Minibinder design against plasmid stabilization system protein ParE

The target is plasmid stabilization system protein ParE from Bacteroidota: MAYKVVITPEAAEDLEKAFLYYVDHVSNRVAKGFANDLKSTLLDIQKTLFFQIFHQNYRIKSLKKYPYIIFYTLDEVNKLILIKAIFHTSQNPKKYPE

The starting minibinder is: ELRRLIDRYERKAEAADNSSEEEQARIFDRFADEADRLKGAEGESGEEAAERRSIRPFLRSLAAVPLRIRLAMFRLMIGEEDD

A model of the two together, with the target as the first chain:
């Protein structure tokens, strides 16, 4: 039974800001690459589930070509992958959500 | 043809900006169904079709992201933009 991806409102805001940054300040080509990298990374999470544990229940997975980290948790009862945040890798790691 | 479909649904998404996530999800599903029918008629390669088919469930999982943003992502992901 495959896990479903669910994005939290906070992570949705993170995603919107990142995508629009590339659209507004870089190019459509780079923004397209970001969206595709995000898609591929979420598929990887669905296939593997148990990437690097950061603390307790929180896990992380970096995008492959873009400087962003996906912070997620698993709800094993409901078979959900909960996307909690999408942070730029240049940000201080201590600012990751708890 | 696909670009015209996308343009139409971007206008629908702007008009529905204040609507519920459930209504926006219904609009997205209608868009995705129409896009799938057009792609089937275009004679895409199997590789192109597989890549594009993965976009729909990805964007559907992002329901908390506004519909207009999700359609903009779709436009770029299926569009052919040169440098």
């Amino acid at each position: 039974m495959a896990y479903k991806v669910v994005i939290t409102p906070e992570a949705a805001e993170d995603l919107e800001k990142a995508f629009l940054y590339y659209v507004d300040h870089v190019s459509n080509r780079v923004a397209k690459g970001f969206a595709n990298d995000l898609k591929s990374t979420l598929l990887d999470i669905q296939k593997t589930l148990f990437f690097q544990i950061f603390h307790q229940n929180y896990r992380i997975k970096s995008l492959k070509k873009y400087p962003y980290i996906i912070f997620y948790t698993l709800d094993e009862v409901n078979k959900l992958i909960l996307i909690k945040a999408i942070f730029h890798t240049s940000q201080n790691p201590k600012k990751y959500p708890e | 043809e696909l670009r015209r479909l996308i343009d139409r649904y971007e206008r629908k998404a702007e008009a529905a900006d204040n609507s519920s996530e459930e209504e926006q999800a219904r609009i997205f599903d209608r868009f995705a169904d129409e896009a799938d029918r057009l792609k089937g008629a275009e004679g895409e390669s199997g590789e192109e079709a597989a890549e594009r088919r993965s976009i729909r469930p990805f964007l559907r999982s992002l329901a908390a992201v506004p519909l207009r943003i999700r359609l903009a992502m779709f436009r770029l992901m299926i569009g052919e933009e040169d440098d």

All structures here are models, and the effects on binding are estimates drawn from them that no experiment has tested.

1. Q: What does S54Q/P66I/A72N do to the starting design, our initial running best? A: It is predicted to weaken binding greatly. In the starting design, binder S54 in helix 3 hydrogen bonds to target K39, loop residue P66 lies against target E16, and A72 in helix 4 touches target F19. The variant cannot be placed reliably on the target, so there are no new contacts to compare. A longer side chain at 54, a more flexible loop or a polar group beside an aromatic ring could each matter, but the replacements arrive together and none can be singled out.

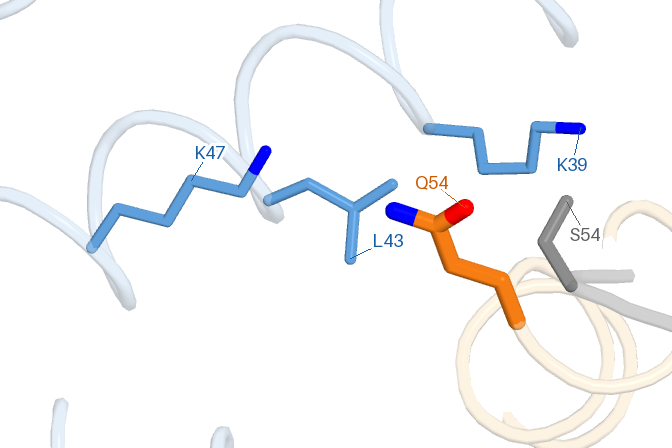
S54Q near target K39, L43 and K47, with the variant laid onto the earlier design's pose; in close-ups the old side chain is gray, the new one orange and target residues blue. Throughout, dashed lines are the polar contacts of just the one model drawn; a bond that most other predictions lack is treated as absent in the text.

2. Q: How does S61F/L76H/M77D, spanning helices 3 and 4, compare with the running best? A: It underperforms in silico by a wide margin. Binder S61 originally rests against target V5, L76 against target F19, N28 and K32, and M77 against target A35, N36 and K39. This variant also lacks a dependable bound model. Putting histidine and aspartate in place of hydrophobic side chains may spoil the packing of helix 4, and phenylalanine may be too large at 61, though their separate effects are unknown.

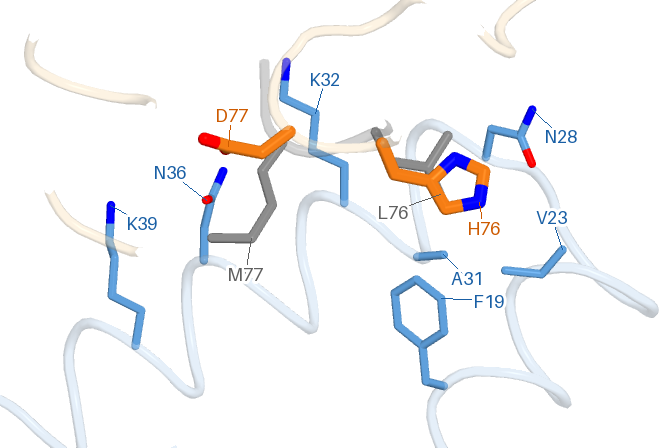
L76H and M77D with target F19, V23, N28, A31, K32, N36 and K39.

3. Q: What follows from P66S, in the loop between helices 3 and 4? A: The predicted effect is neutral. Binder P66 leans on target E16, whereas S66 hydrogen bonds to it through the backbone, and neighboring V65 now touches E16 too. Unlike proline, serine has a backbone NH to donate, but that gain may be offset by losing the ring's rigidity and packing. The running best keeps P66.

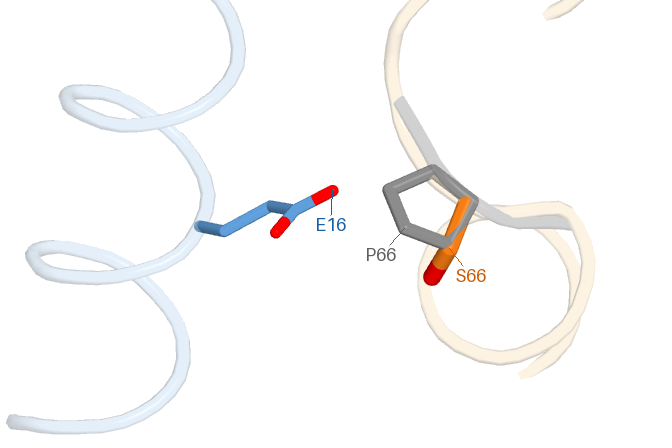
P66S beside target E16.

4. Q: What is the effect of I55Y in helix 3? A: Predicted binding is essentially unchanged. Binder I55 only grazes target K39, while Y55 makes fuller contact with it. An aromatic ring can lie along the hydrocarbon stem of a lysine, but here the added contact seems to be worth little, and the replacement is not kept.

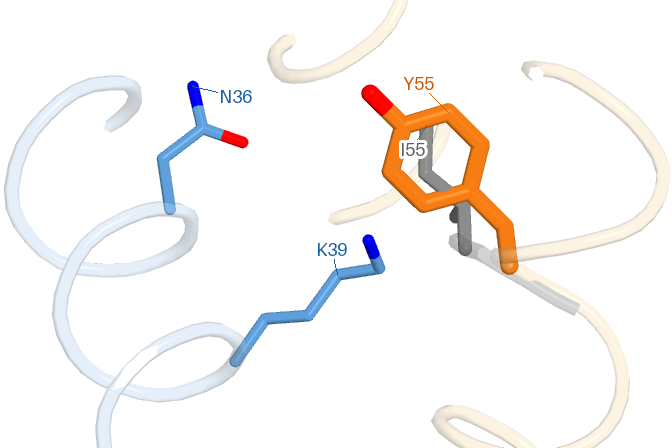
I55Y with target N36 and K39.

5. Q: How does the design respond to I69T in helix 4? A: It performs about as well as the running best in silico. Binder I69 contacts target E16 and L20. T69 stays against E16, hydrogen bonds to it and touches F19 instead of L20, while binder M73 loses contact with target A35. Threonine shares the branched shape of isoleucine, and its polar gain plausibly balances the lost packing. The running best stands.

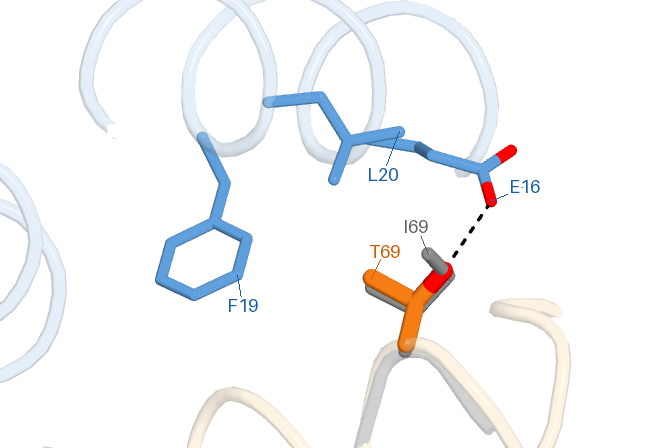
I69T with target E16, F19 and L20.

6. Q: And what about I69W at the same position? A: The predicted effect is strongly negative. Where binder I69 fits against target E16 and L20, the tryptophan variant yields no trustworthy complex. Since isoleucine and threonine are both accommodated, the likely inference is that the space against this target helix is too tight for a bulky double ring. The variant is dropped.

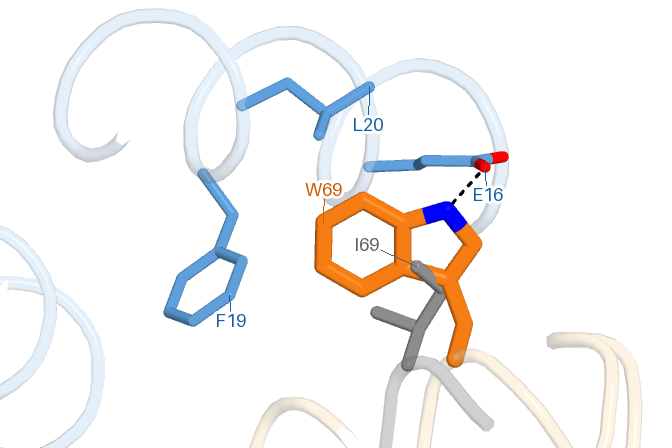
I69W with target E16, F19 and L20.

7. Q: What comes of combining I69V/A72R/E81D, in helix 4 and the loop after it? A: The variant is predicted to strengthen binding and becomes the running best. Binder V69 keeps the contact with target E16 and exchanges L20 for F19. R72 touches target F19, as alanine did, and extends to V23. D81 brushes target N28, whereas E81 had no lasting contact. Compact valine and the long hydrocarbon stem of arginine may together enclose F19 more snugly, but the credit belongs to the set, and all three replacements carry forward.

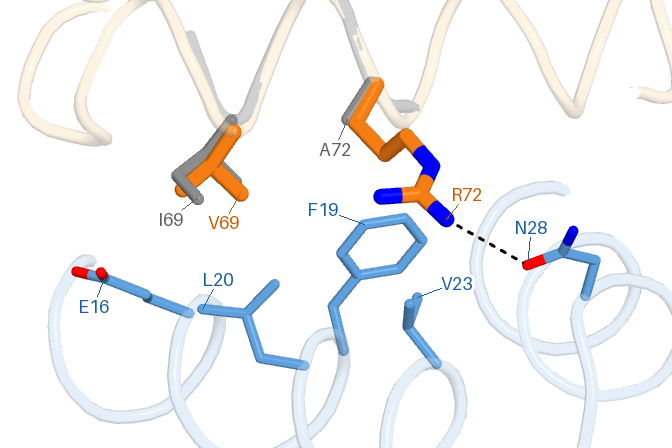
I69V and A72R with target E16, F19, L20, V23 and N28.

8. Q: Where does I78T, in helix 4, leave the design? A: The predicted effect is positive, and this variant takes over as the running best. Neither isoleucine nor threonine at binder position 78 makes persistent contact with the target, although nearby L76 gains a contact with target A31. A small adjustment in how helix 4 sits could be responsible, but any such effect is indirect.

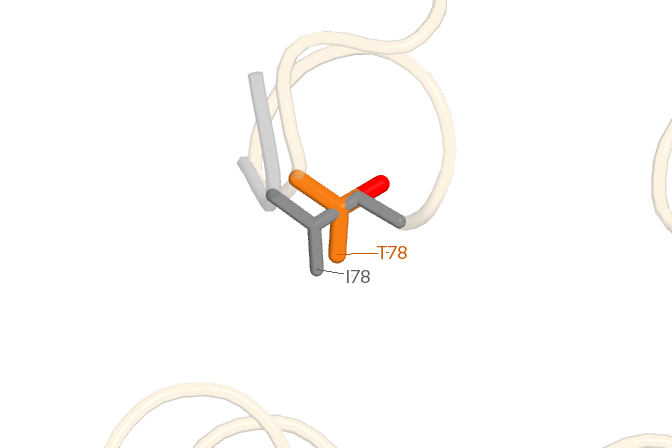
I78T, with no target residue close enough to be drawn.

9. Q: How does F58W in helix 3 fare? A: It underperforms the running best in silico. Binder W58 touches target L38, K39 and L42, just as F58 does. The losses lie elsewhere: binder S61 parts from target V5, L62 from target L15, and M73 from target A35. The larger ring probably props the surrounding surfaces apart, so a replacement can preserve its own contacts while costing its neighbors theirs. F58 stays.

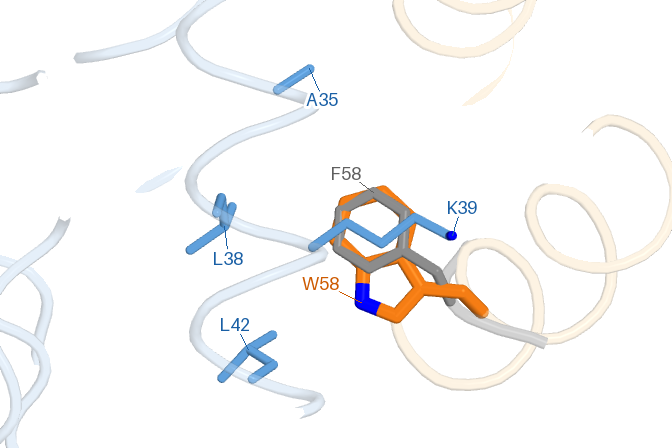
F58W with target A35, L38, K39 and L42.

10. Q: What happens with A32L in helix 2 of the binder? A: Predicted binding stays about level. Neither alanine nor leucine here engages the target, so the added hydrophobic bulk has no evident partner across the interface. The replacement is not carried forward.

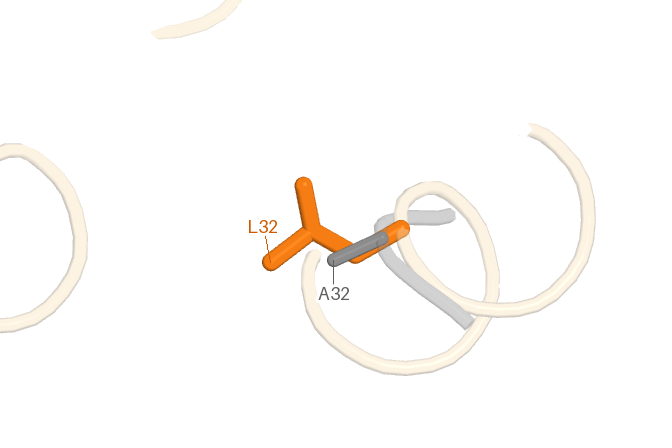
Binder A32L, with no target residue near enough to show.

11. Q: What does the charge reversal R30E in helix 2 bring? A: It is predicted to leave binding much the same. Binder position 30 makes no sustained target contact as either arginine or glutamate, which suggests that its charge matters little to the interface. The running best retains R30.

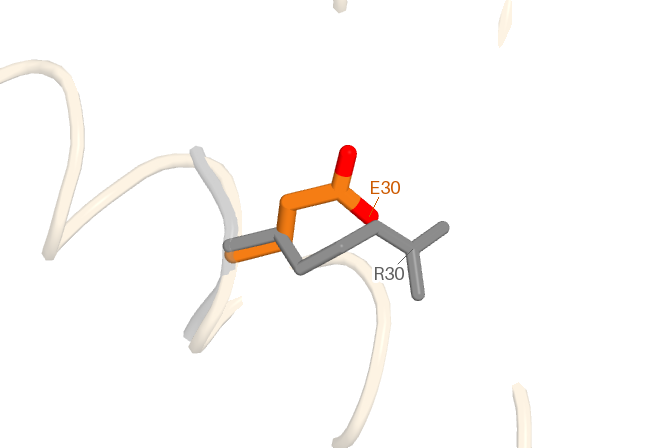
R30E, with no target residue within drawing distance.

12. Q: How does E1M, at the binder's N terminus, compare? A: It outperforms the running best in silico and takes its place. The replacement removes a negative charge, but neither E1 nor M1 has a stable contact with the target. The contacts do not explain this gain.

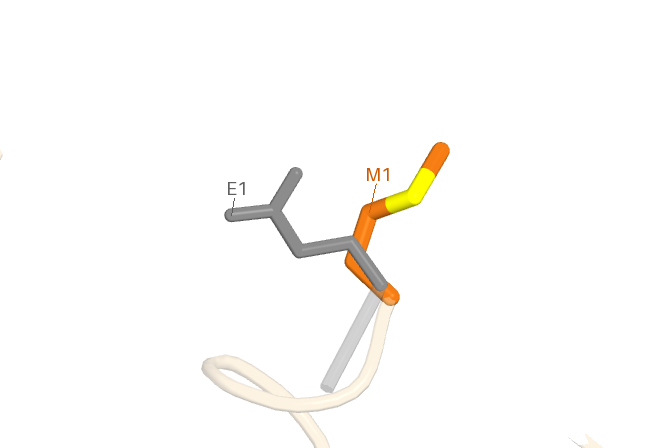
E1M, with no target residue close enough to appear.

13. Q: Returning to helix 3, what does F58L do? A: This replacement is predicted to weaken binding. Binder L58 still meets target K39 and L42 but no longer reaches L38, and binder M73 loses target A35. Binder R72 gains a hydrogen bond to target N28, while the one that D81 makes to N28 in the running best disappears. Leucine is hydrophobic, yet seems to underfill a site that tryptophan overfills. F58 is retained.

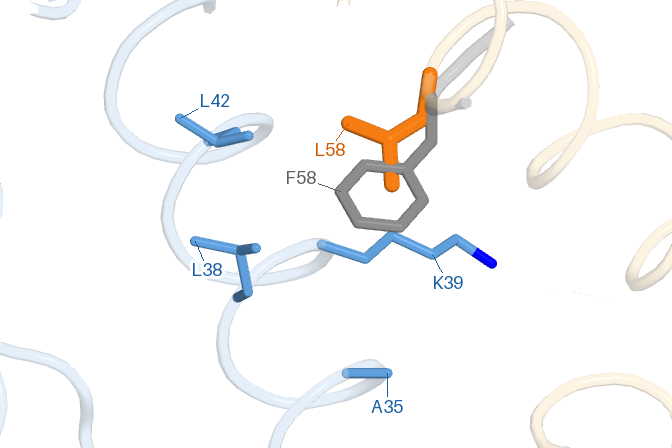
F58L with target A35, L38, K39 and L42.

14. Q: What is the result of R60G/A64H/P66S, in helix 3 and the following loop? A: The predicted effect is negative, so the running best is unchanged. Binder position 60 does not engage the target before or after. A64 skims target I7, T8, P9 and A12, whereas H64 presses against I7, T8 and P9. S66 replaces proline's packing with hydrogen bonds to target E16, and binder V65 and V69 gain contacts with target E16 and L20, respectively.

Against these gains, binder L62 loses target I7, R68 loses its salt bridge to target E16, and D81 loses its hydrogen bond to target N28. P66S alone was neutral on an earlier design. Glycine may loosen the helix, or histidine may displace the loop, but this variant cannot separate those possibilities.

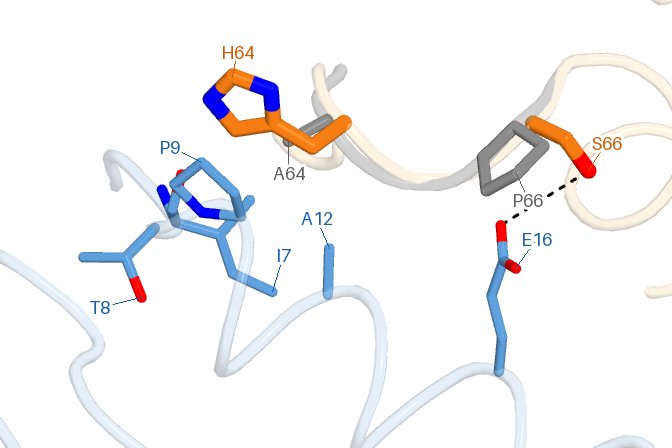
A64H and P66S with target I7, T8, P9, A12 and E16.

15. Q: How does I55P in helix 3 turn out? A: It underperforms in silico and is set aside. Binder P55, like I55, makes only glancing contact with target K39. However, the side-chain hydrogen bond from binder S54 to K39 gives way to backbone bonds from R53 and S54, and D81 loses its bond to target N28. Tyrosine was tolerated here, so the cost probably comes from proline's backbone, which lacks the NH for helical hydrogen bonding and may distort this stretch.

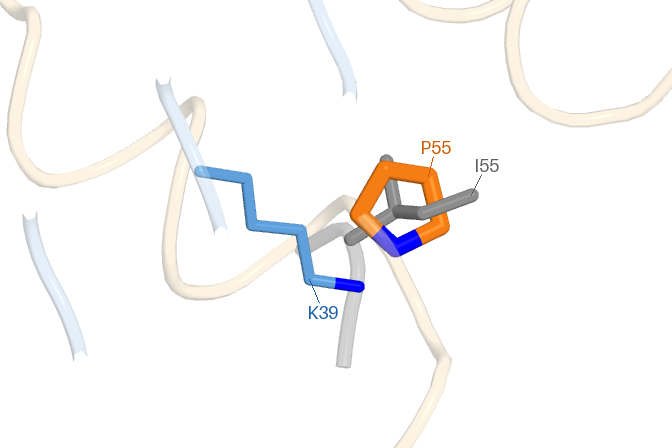
I55P beside target K39.

16. Q: What does A32L do now that the running best includes E1M? A: The predicted effect is again neutral. Binder position 32 stays out of contact with the target whichever side chain it carries, in agreement with the earlier variant. Alanine remains.

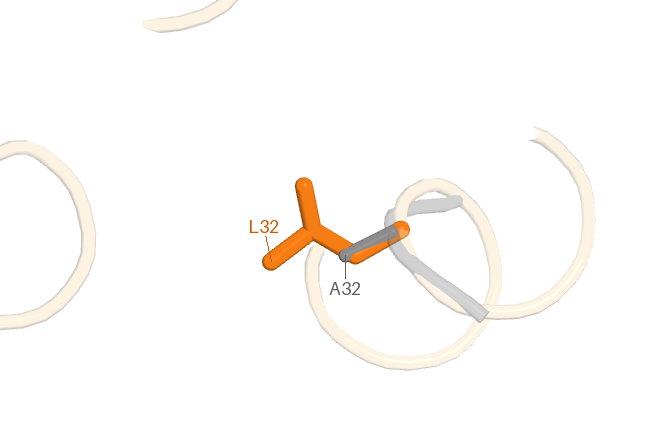
Binder A32L on the updated design, with no target residue near enough to draw.

17. Q: What is the outcome of F58I in helix 3? A: It is predicted to weaken binding sharply, and F58 stays. Binder I58 keeps target K39 and L42 but loses L38. Binder S61 shifts from target V5 to I7, L62 gains target A12, and V65 gains target E16, while the S54 hydrogen bond to target K39 and the R68 salt bridge to target E16 are lost. Like leucine, isoleucine seems unable to fill the ring's space. Its branching next to the backbone may also disturb the helix, which could explain the larger penalty.

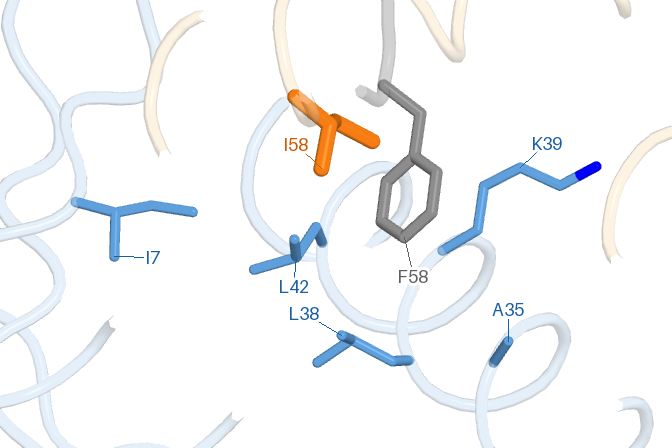
F58I with target I7, A35, L38, K39 and L42.

The best design overall is variant 12, which carries E1M/I69V/A72R/I78T/E81D and far outperforms the starting design in silico, with a confidently modeled interface.

Its sequence is: MLRRLIDRYERKAEAADNSSEEEQARIFDRFADEADRLKGAEGESGEEAAERRSIRPFLRSLAAVPLRVRLRMFRLMTGEDDD

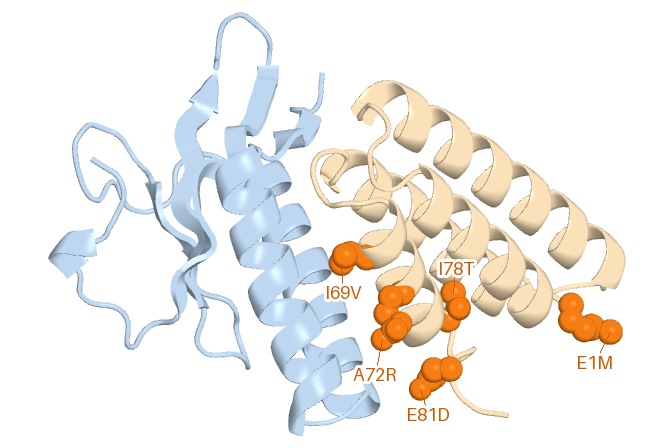
The whole final complex, with the target pale blue, the binder pale orange and the side chains that differ from the start shown as orange spheres.

Against this target, the predictions favor a closely fitted, largely hydrophobic face built from binder helices 3 and 4. The clearest preference is for phenylalanine at 58, against target L38, K39 and L42, where both larger and smaller side chains lower predicted binding. Position 69 suits a compact branched residue beside target E16 and F19, and the stem of R72 joins it against F19. The favored model also keeps hydrophobic L62 against target I7 and L15, V65 against A12, M73 against L15, F19 and A35, L76 against F19, N28, A31 and K32, and M77 against A35, N36 and K39. Small S61 meets target V5, and P66 meets target E16. These positions are less firmly established than 58, since most were never varied alone.

Polar links complete the favored interface: binder S54 hydrogen bonds to target K39, R68 forms a salt bridge with target E16, and D81 hydrogen bonds to target N28. Away from the interface, the predictions favor M1 and T78 for reasons that remain unclear, and are indifferent to the replacements tried at binder positions 30 and 32. They argue against tryptophan at 58 or 69, leucine or isoleucine at 58, and proline at 55. More tentatively, they discourage polar replacements at 76 and 77, and new contacts that come at the expense of the existing fit.